Minibinder design against an Actinoplanes response regulator

The target is a response regulator from Actinoplanes, or possibly one domain of it, and the binder is a 67-residue minibinder.

Target sequence: MADILVAENVLDLQDVLRRLFQRARHEVRVTGNGTDTLEQALEQAPDLLVMNPALPEIDGLEVCRRLRADLRTRDVPILILSVHQYPAEKDAARQAGADEYLGKPFHPAELLSRARVLLARNTG

Starting binder: SGRKVNLPAQTEDENGEPIYFIWELDLETGEPSPVKVESRGEPTEEDIERAKERAKEQFKEIIAVLQ

This is the structural model for those sequences.
């Protein structure tokens, strides 16, 4: 029931994430770089952004900062999905405006559960 | 056509040094094969095998949800 934007440059993982959220009955848009991610989010604010922080062109933390600076998108929930699990990376993501941080590899049920919590924040 | 996907992941060697992988996962068998391995250390064959077993378990859930 939600519009989820998935920003992931590894195409097979992008497809896995798209299928996962589509099976959970969401509408899914996919992008492979920071430029397209920013453009699509600003054109139509998604209900949730799931994003690799290491995107080509504009990196994902810069995407976070730009979305938070724009009134159209400042409240979009952002879940970072990353191979990097050190505290410094988690802190940088939070400072850039991310709401959640999940590691790769991930459990599908955990990803869906965290997404559901973020989606519920915006409706209530 | 083969039901194979490439998935990035991180684990650690026996000394706690990160090992970055791209795993080629066979969706029919659940068998992961390392197609890229990157580490600042020198991961042993035992480290790689341990990482493969962990990946195999983790990816079972992805396959089960998608099927």
């Amino acid at each position: 029931m939600a519009d989820i934007l998935v920003a992931e440059n590894v195409l097979d993982l992008q497809d896995v994430l798209r299928r996962l959220f589509q099976r959970a009955r969401h509408e899914v848009r996919v992008t492979g770089n920071g430029t397209d991610t920013l453009e699509q989010a600003l054109e139509q604010a998604p209900d949730l952004l799931v994003m690799n922080p290491a995107l080509p062109e504009i990196d994902g933390l810069e995407v976070c900062r730009r979305l938070r600076a724009d009134l159209r998108t400042r409240d979009v929930p952002i879940l970072i999905l990353s191979v990097h699990q050190y505290p410094a990376e988690k802190d940088a993501a939070r400072q850039a405006g991310a709401d959640e941080y999940l590691g790769k590899p991930f459990h599908p049920a955990e990803l869906l559960s965290r997404a559901r919590v973020l989606l519920a924040r915006n409706t209530g | 056509s083969g039901r194979k996907v490439n998935l990035p992941a991180q684990t650690e060697d026996e000394n706690g040094e990160p090992i970055y992988f791209i795993w080629e996962l066979d969706l029919e068998t659940g068998e992961p094969s390392p197609v890229k391995v990157e580490s600042r250390g020198e991961p042993t064959e035992e480290d790689i095998e341990r990482a493969k077993e962990r990946a195999k378990e983790q990816f079972k859930e992805i396959i089960a949800v998608l099927q």

The site spans a target helix running through D12, L13, V16, R19, L20 and R23, the nearby V10, a loop from V83 to Y86, and the stretch from K104 to P108. The binder meets it with two strands and a helix. All structures and outcomes here are computed predictions, not laboratory measurements. Each step tests a mutation on the running best, initially the starting binder.

The first step is P to I at position 8, where the binder's first strand rests against target V10 and L13. Relative to the running best, this is predicted to make a far poorer binder. No reliable pose emerges. Isoleucine is also hydrophobic, so proline's compact ring or fixed backbone probably matters.

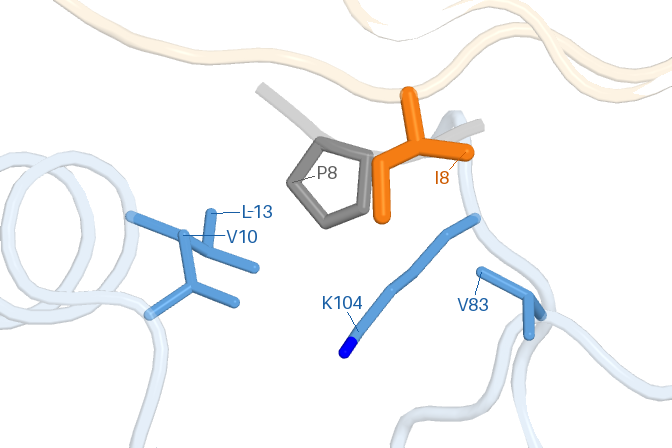
P to I at position 8, overlaid on the earlier pose near V10 and L13, with the old side chain gray, the new one orange and target residues blue. These views use one predicted model apiece and draw its polar contacts as dashes; the discussion ignores those that don't recur across predictions.

Next is Q to N at position 67, the binder's last residue, which only grazes target R23. The mutation has essentially no effect on predicted binding. The shorter amide grazes R23 too, suggesting that this side chain contributes little.

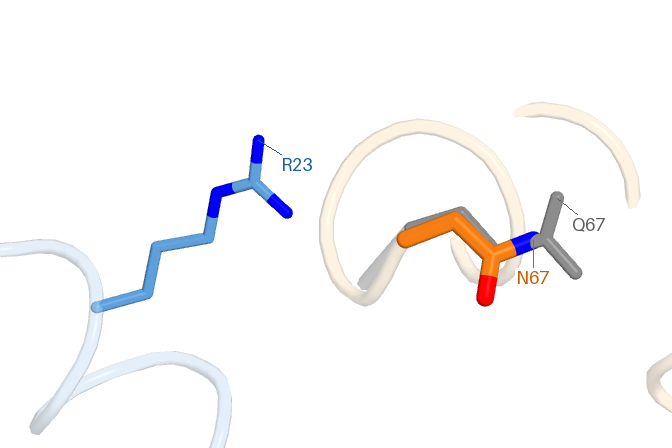
Q to N at position 67, beside target R23.

E to V at position 61 replaces a binder helix residue that hydrogen-bonds to target H107 and lies against H107 and P108. The variant shows reduced predicted binding, and its placement is uncertain. Valine is nonpolar and its branched shape is less suited to helices, either of which could be responsible.

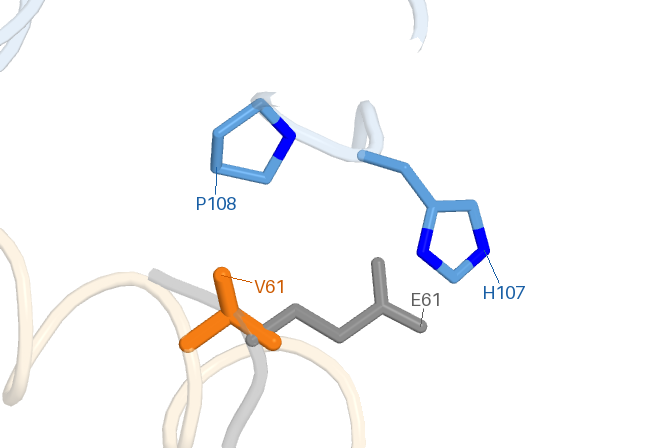
E to V at position 61, with target H107 and P108.

A to G at position 9 removes a methyl group that touches target P105 from the binder's first strand. In silico, this should leave affinity about the same. Glycine only brushes V83, K104 and P105, and binder Q58 loses its hydrogen bond to H107. Neither loss appears costly.

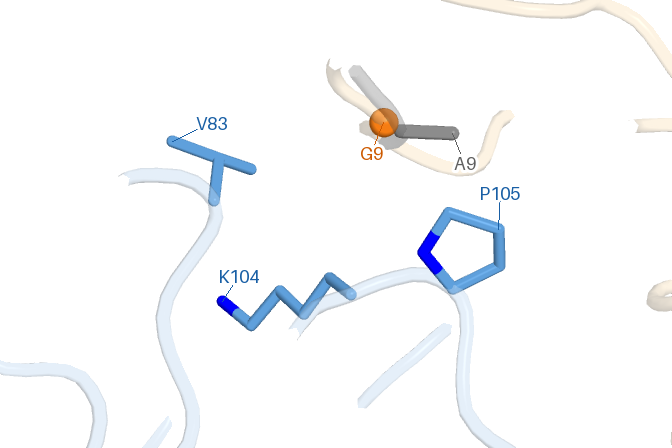
A to G at position 9, with target V83, K104 and P105.

L to Q at position 66 changes the end of the binder helix, where leucine sits against target V16 and R19 and its backbone hydrogen-bonds to R23. The variant is expected to lose much of its affinity. It has no dependable pose, plausibly because a polar amide is a poor cover for V16 and the carbon stem of R19.

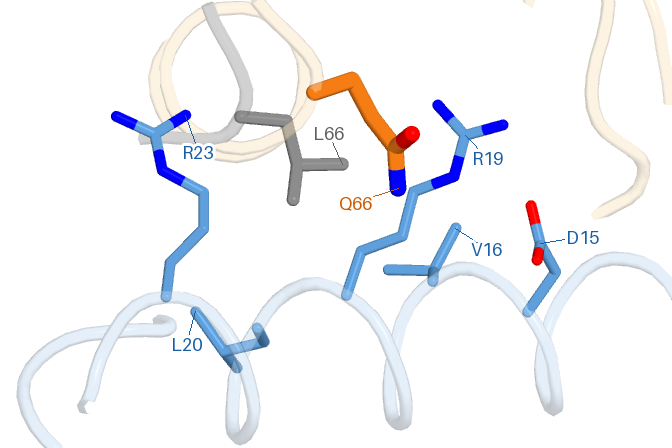
L to Q at position 66, overlaid on the earlier pose near target V16, R19 and R23.

L to K at position 66 replaces the same leucine on V16 and R19. The predicted effect on binding is strongly negative. Again the model cannot settle on a complex. Lysine's carbon chain seems no substitute for leucine's, and its positive charge near target R19 and R23 may add to the cost.

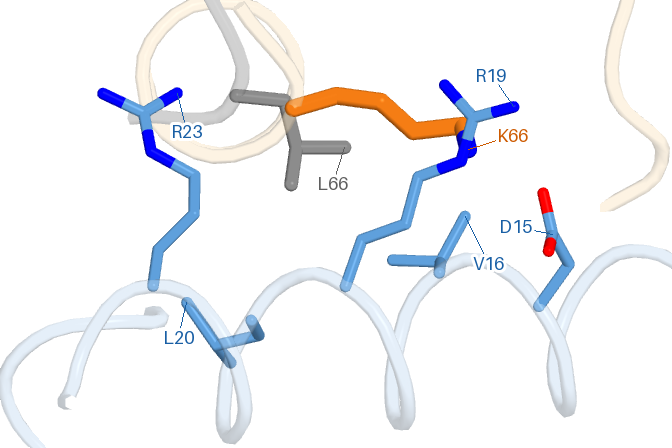
L to K at position 66, overlaid on the earlier pose near target V16, R19 and R23.

P to G at position 8 removes the ring that meets target V10 and L13. Relative to the running best, the result is a much poorer binder in the model, with no trustworthy pose. Both a larger and a smaller residue fare badly, which points to proline's particular shape and rigidity.

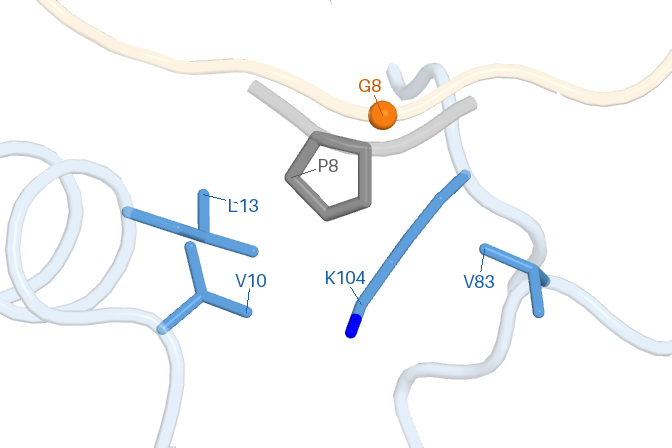
P to G at position 8, overlaid on the earlier pose near target V10 and L13.

L to P at position 66 returns to the leucine lying on target V16 and R19. In this binder, the mutation severely impairs predicted binding and leaves the pose unresolved. Proline may distort the helix end, and like glutamine and lysine it lacks leucine's projecting hydrophobic tip.

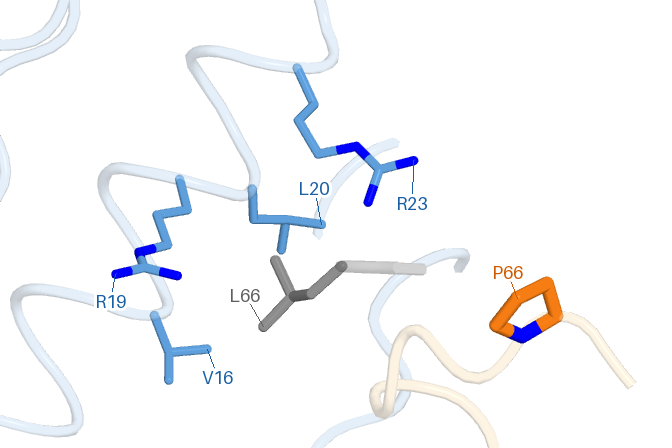
L to P at position 66, overlaid on the earlier pose near target V16, R19 and R23.

E to Q at position 61 neutralizes the glutamate that bonds to target H107 and touches P108. The variant shows about the same predicted binding. Glutamine keeps only the P108 contact, and binder Q58 also loses its bond to H107. Neither the charge nor these bonds seem essential, so their loss alone is unlikely to explain the valine result.

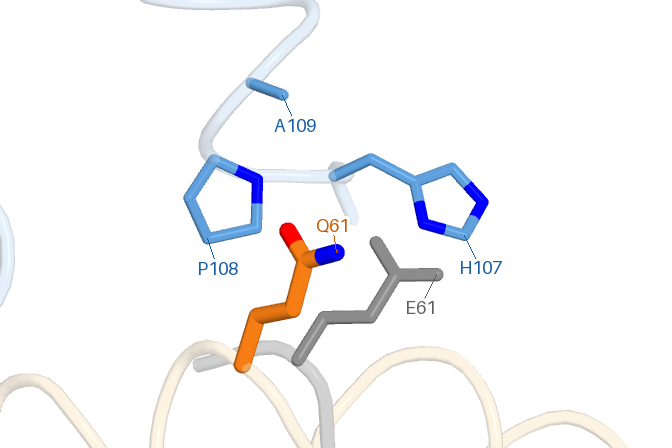
E to Q at position 61, with target H107, P108 and A109.

N to F at position 6 alters a strand residue whose backbone hydrogen-bonds to target D12. In silico, affinity should hardly change. Phenylalanine keeps that bond and adds no contact, as fits a position that engages through its main chain.

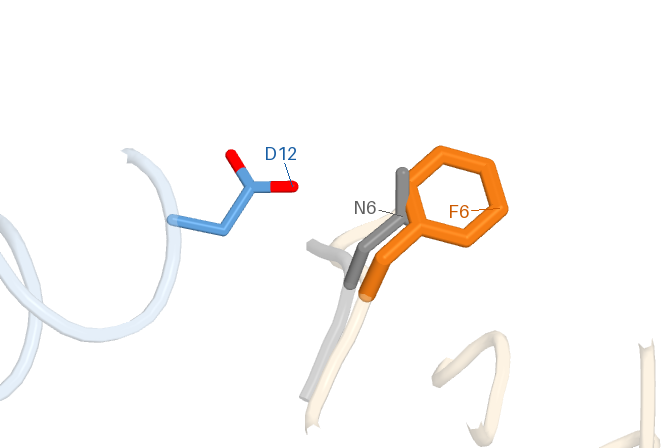
N to F at position 6, beside target D12.

E to D at position 61 shortens the acidic side chain that reaches target H107 and P108. The variant is expected to roughly keep the affinity of the running best. Like glutamine, aspartate touches only P108, and the bond from binder Q58 to H107 disappears. The position seems to accept polar residues of differing length and charge.

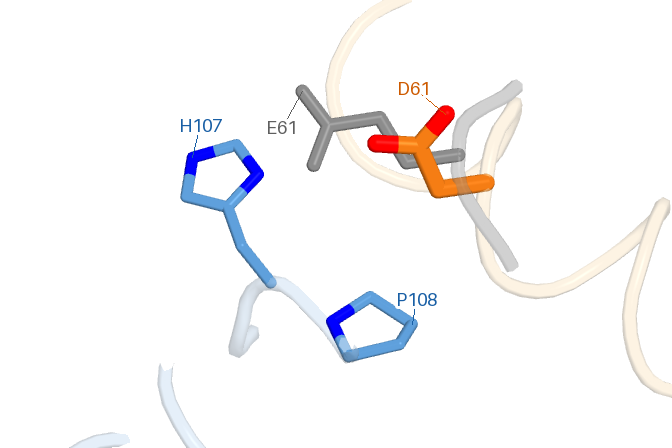
E to D at position 61, with target H107 and P108.

Q to I at position 58 replaces a helix residue that lies against target P105 and H107 and hydrogen-bonds to the latter. The predicted effect on binding is positive, and this variant becomes the running best. Isoleucine gives up the bond but touches both residues. Their rings probably offer a surface better matched by a hydrophobic side chain than by an amide.

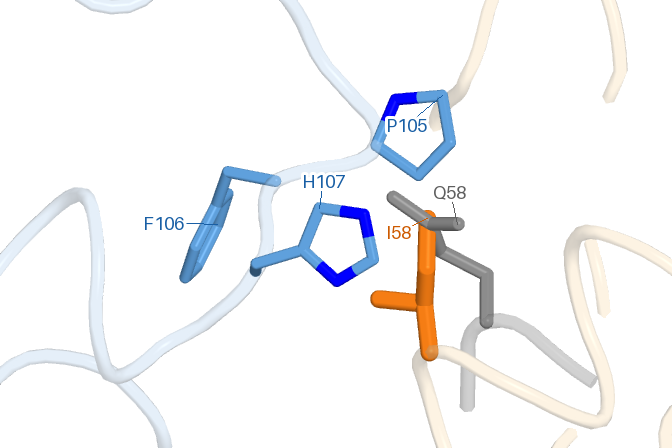
Q to I at position 58, with target P105, F106 and H107.

A to D at position 55 changes a binder helix residue with no consistent target contact. Relative to the running best, it makes a better predicted binder and is carried forward alongside I58. Aspartate touches target P105, and the interface shifts. Binder Y20 gains a hydrogen bond to H84, I58 reaches F106 and I62 reaches V16. Meanwhile binder L7 leaves L13, A9 leaves P105, and Q10 loses a backbone hydrogen bond with K104. The gain may come from this reseating, since the new P105 contact does not explain why an acid would help.

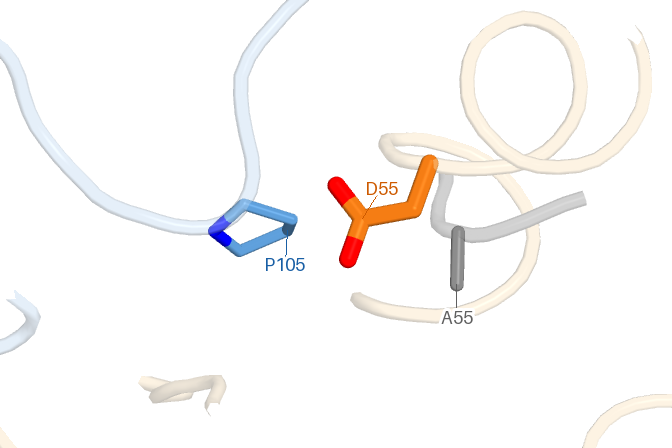
A to D at position 55, beside target P105.

V to E at position 65 replaces a helix valine that nestles against target R19, L20 and P108, with a backbone hydrogen bond to R23. The mutation impairs modelled binding. Glutamate keeps that bond and adds a salt bridge to R23, but loses the R19 contact. The ion pair apparently does not repay putting a charge against nonpolar L20 and P108.

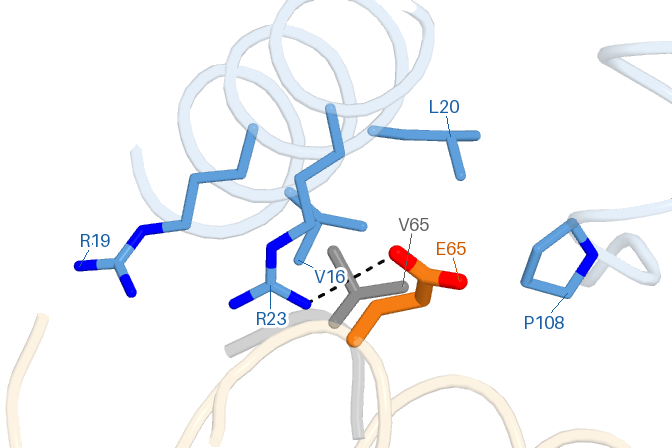
V to E at position 65, with target R19, L20, R23 and P108.

P to N at position 18 changes a residue of the binder's second strand that rests on target Y86. The variant shows essentially unchanged predicted binding and is not kept. Asparagine stays on Y86 and adds a backbone hydrogen bond to it, while binder A9 regains P105. These gains may merely offset the loss of proline's rigidity.

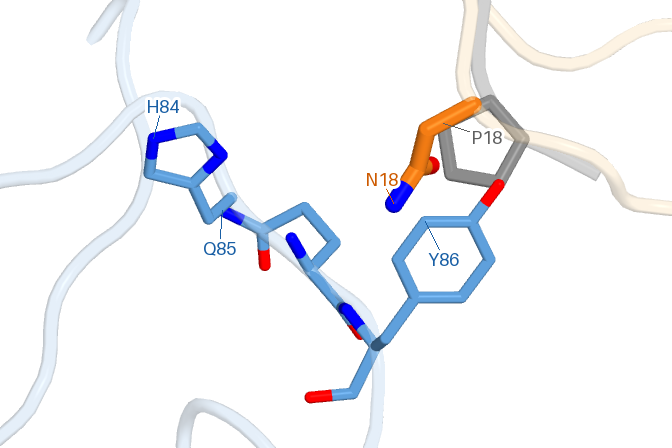
P to N at position 18, with target H84, Q85 and Y86.

A to S at position 9 adds a hydroxyl to a residue that now only skims target V83, K104 and P105. In silico, this should make little difference to affinity. Serine sits against P105, but as with glycine, the extent of that contact seems unimportant.

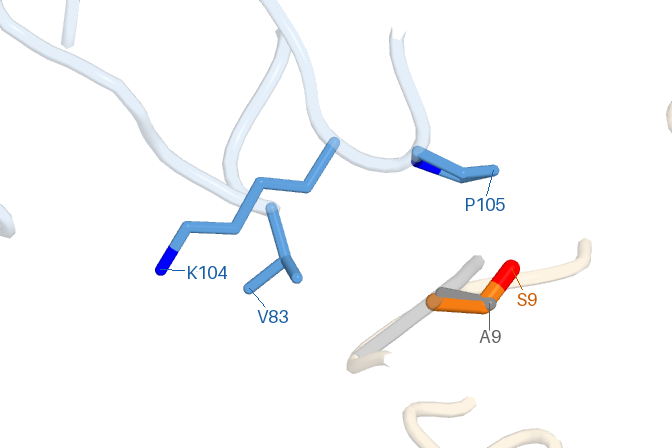
A to S at position 9, with target V83, K104 and P105.

I to M at position 22 alters a second-strand residue that has no lasting contact with the target. The variant is expected to gain affinity and becomes the running best, retaining D55 and I58. Methionine reaches target V10, and binder L7 returns to L13. The longer, flexible side chain probably spans a gap that isoleucine cannot, extending the hydrophobic contact.

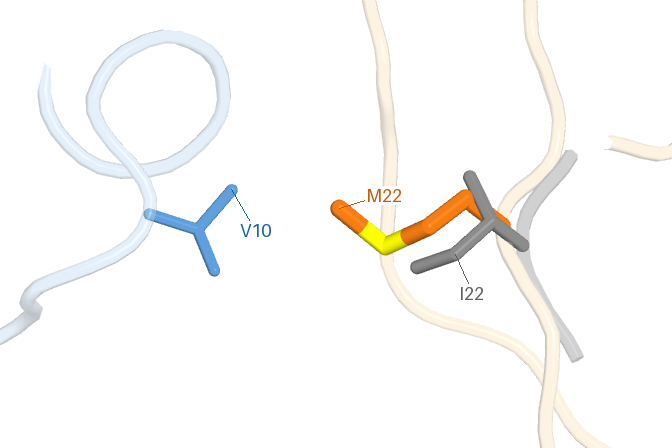
I to M at position 22, beside target V10.

E to R at position 57 reverses the charge of a helix residue that just brushes target H107. The predicted effect on binding is negative, so glutamate stays. Arginine makes fuller contact with H107, which does not explain the decline. A disturbed charge balance on the binder helix is one possibility.

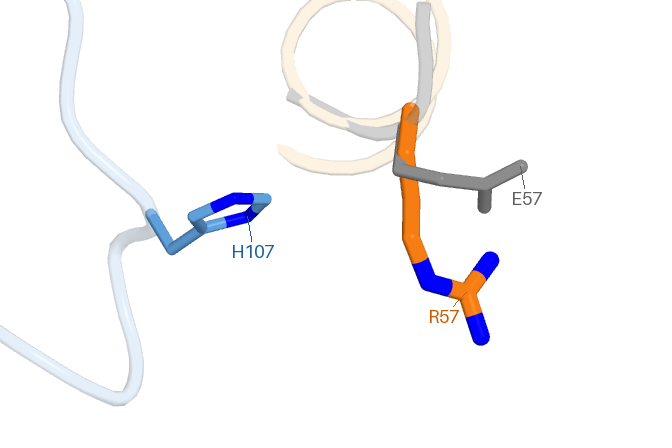
E to R at position 57, beside target H107.

The best design overall combines Q to I at position 58, A to D at position 55 and I to M at position 22. Its predicted binding is far better than that of the starting binder, and its interface is modelled with confidence.

Final binder: SGRKVNLPAQTEDENGEPIYFMWELDLETGEPSPVKVESRGEPTEEDIERAKERDKEIFKEIIAVLQ

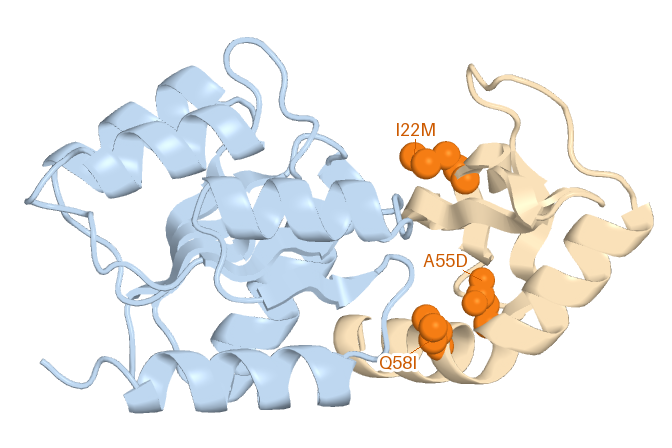
The final complex, with the target pale blue, the binder pale orange and the side chains that differ from the start as orange spheres.

The predictions favor a binder that covers this target's nonpolar surfaces with well-fitted side chains. On the strands, that means proline at position 8 against target V10 and L13, and methionine at 22 reaching V10. On the helix, it means isoleucine at 58 on target P105, F106 and H107, valine at 65 on L20 and P108, and leucine at 66 on V16. Aspartate is favored at 55, and a polar residue at 61. Binder L7, Y20 and I62 also line the interface but are untested, while positions 6, 9, 18 and 67 tolerate the substitutions tried.

The predictions argue against replacing binder P8 or L66, and against valine at 61, glutamate at 65 and arginine at 57. An added hydrogen bond or salt bridge is no assurance of better predicted binding here, particularly when it costs a hydrophobic side chain.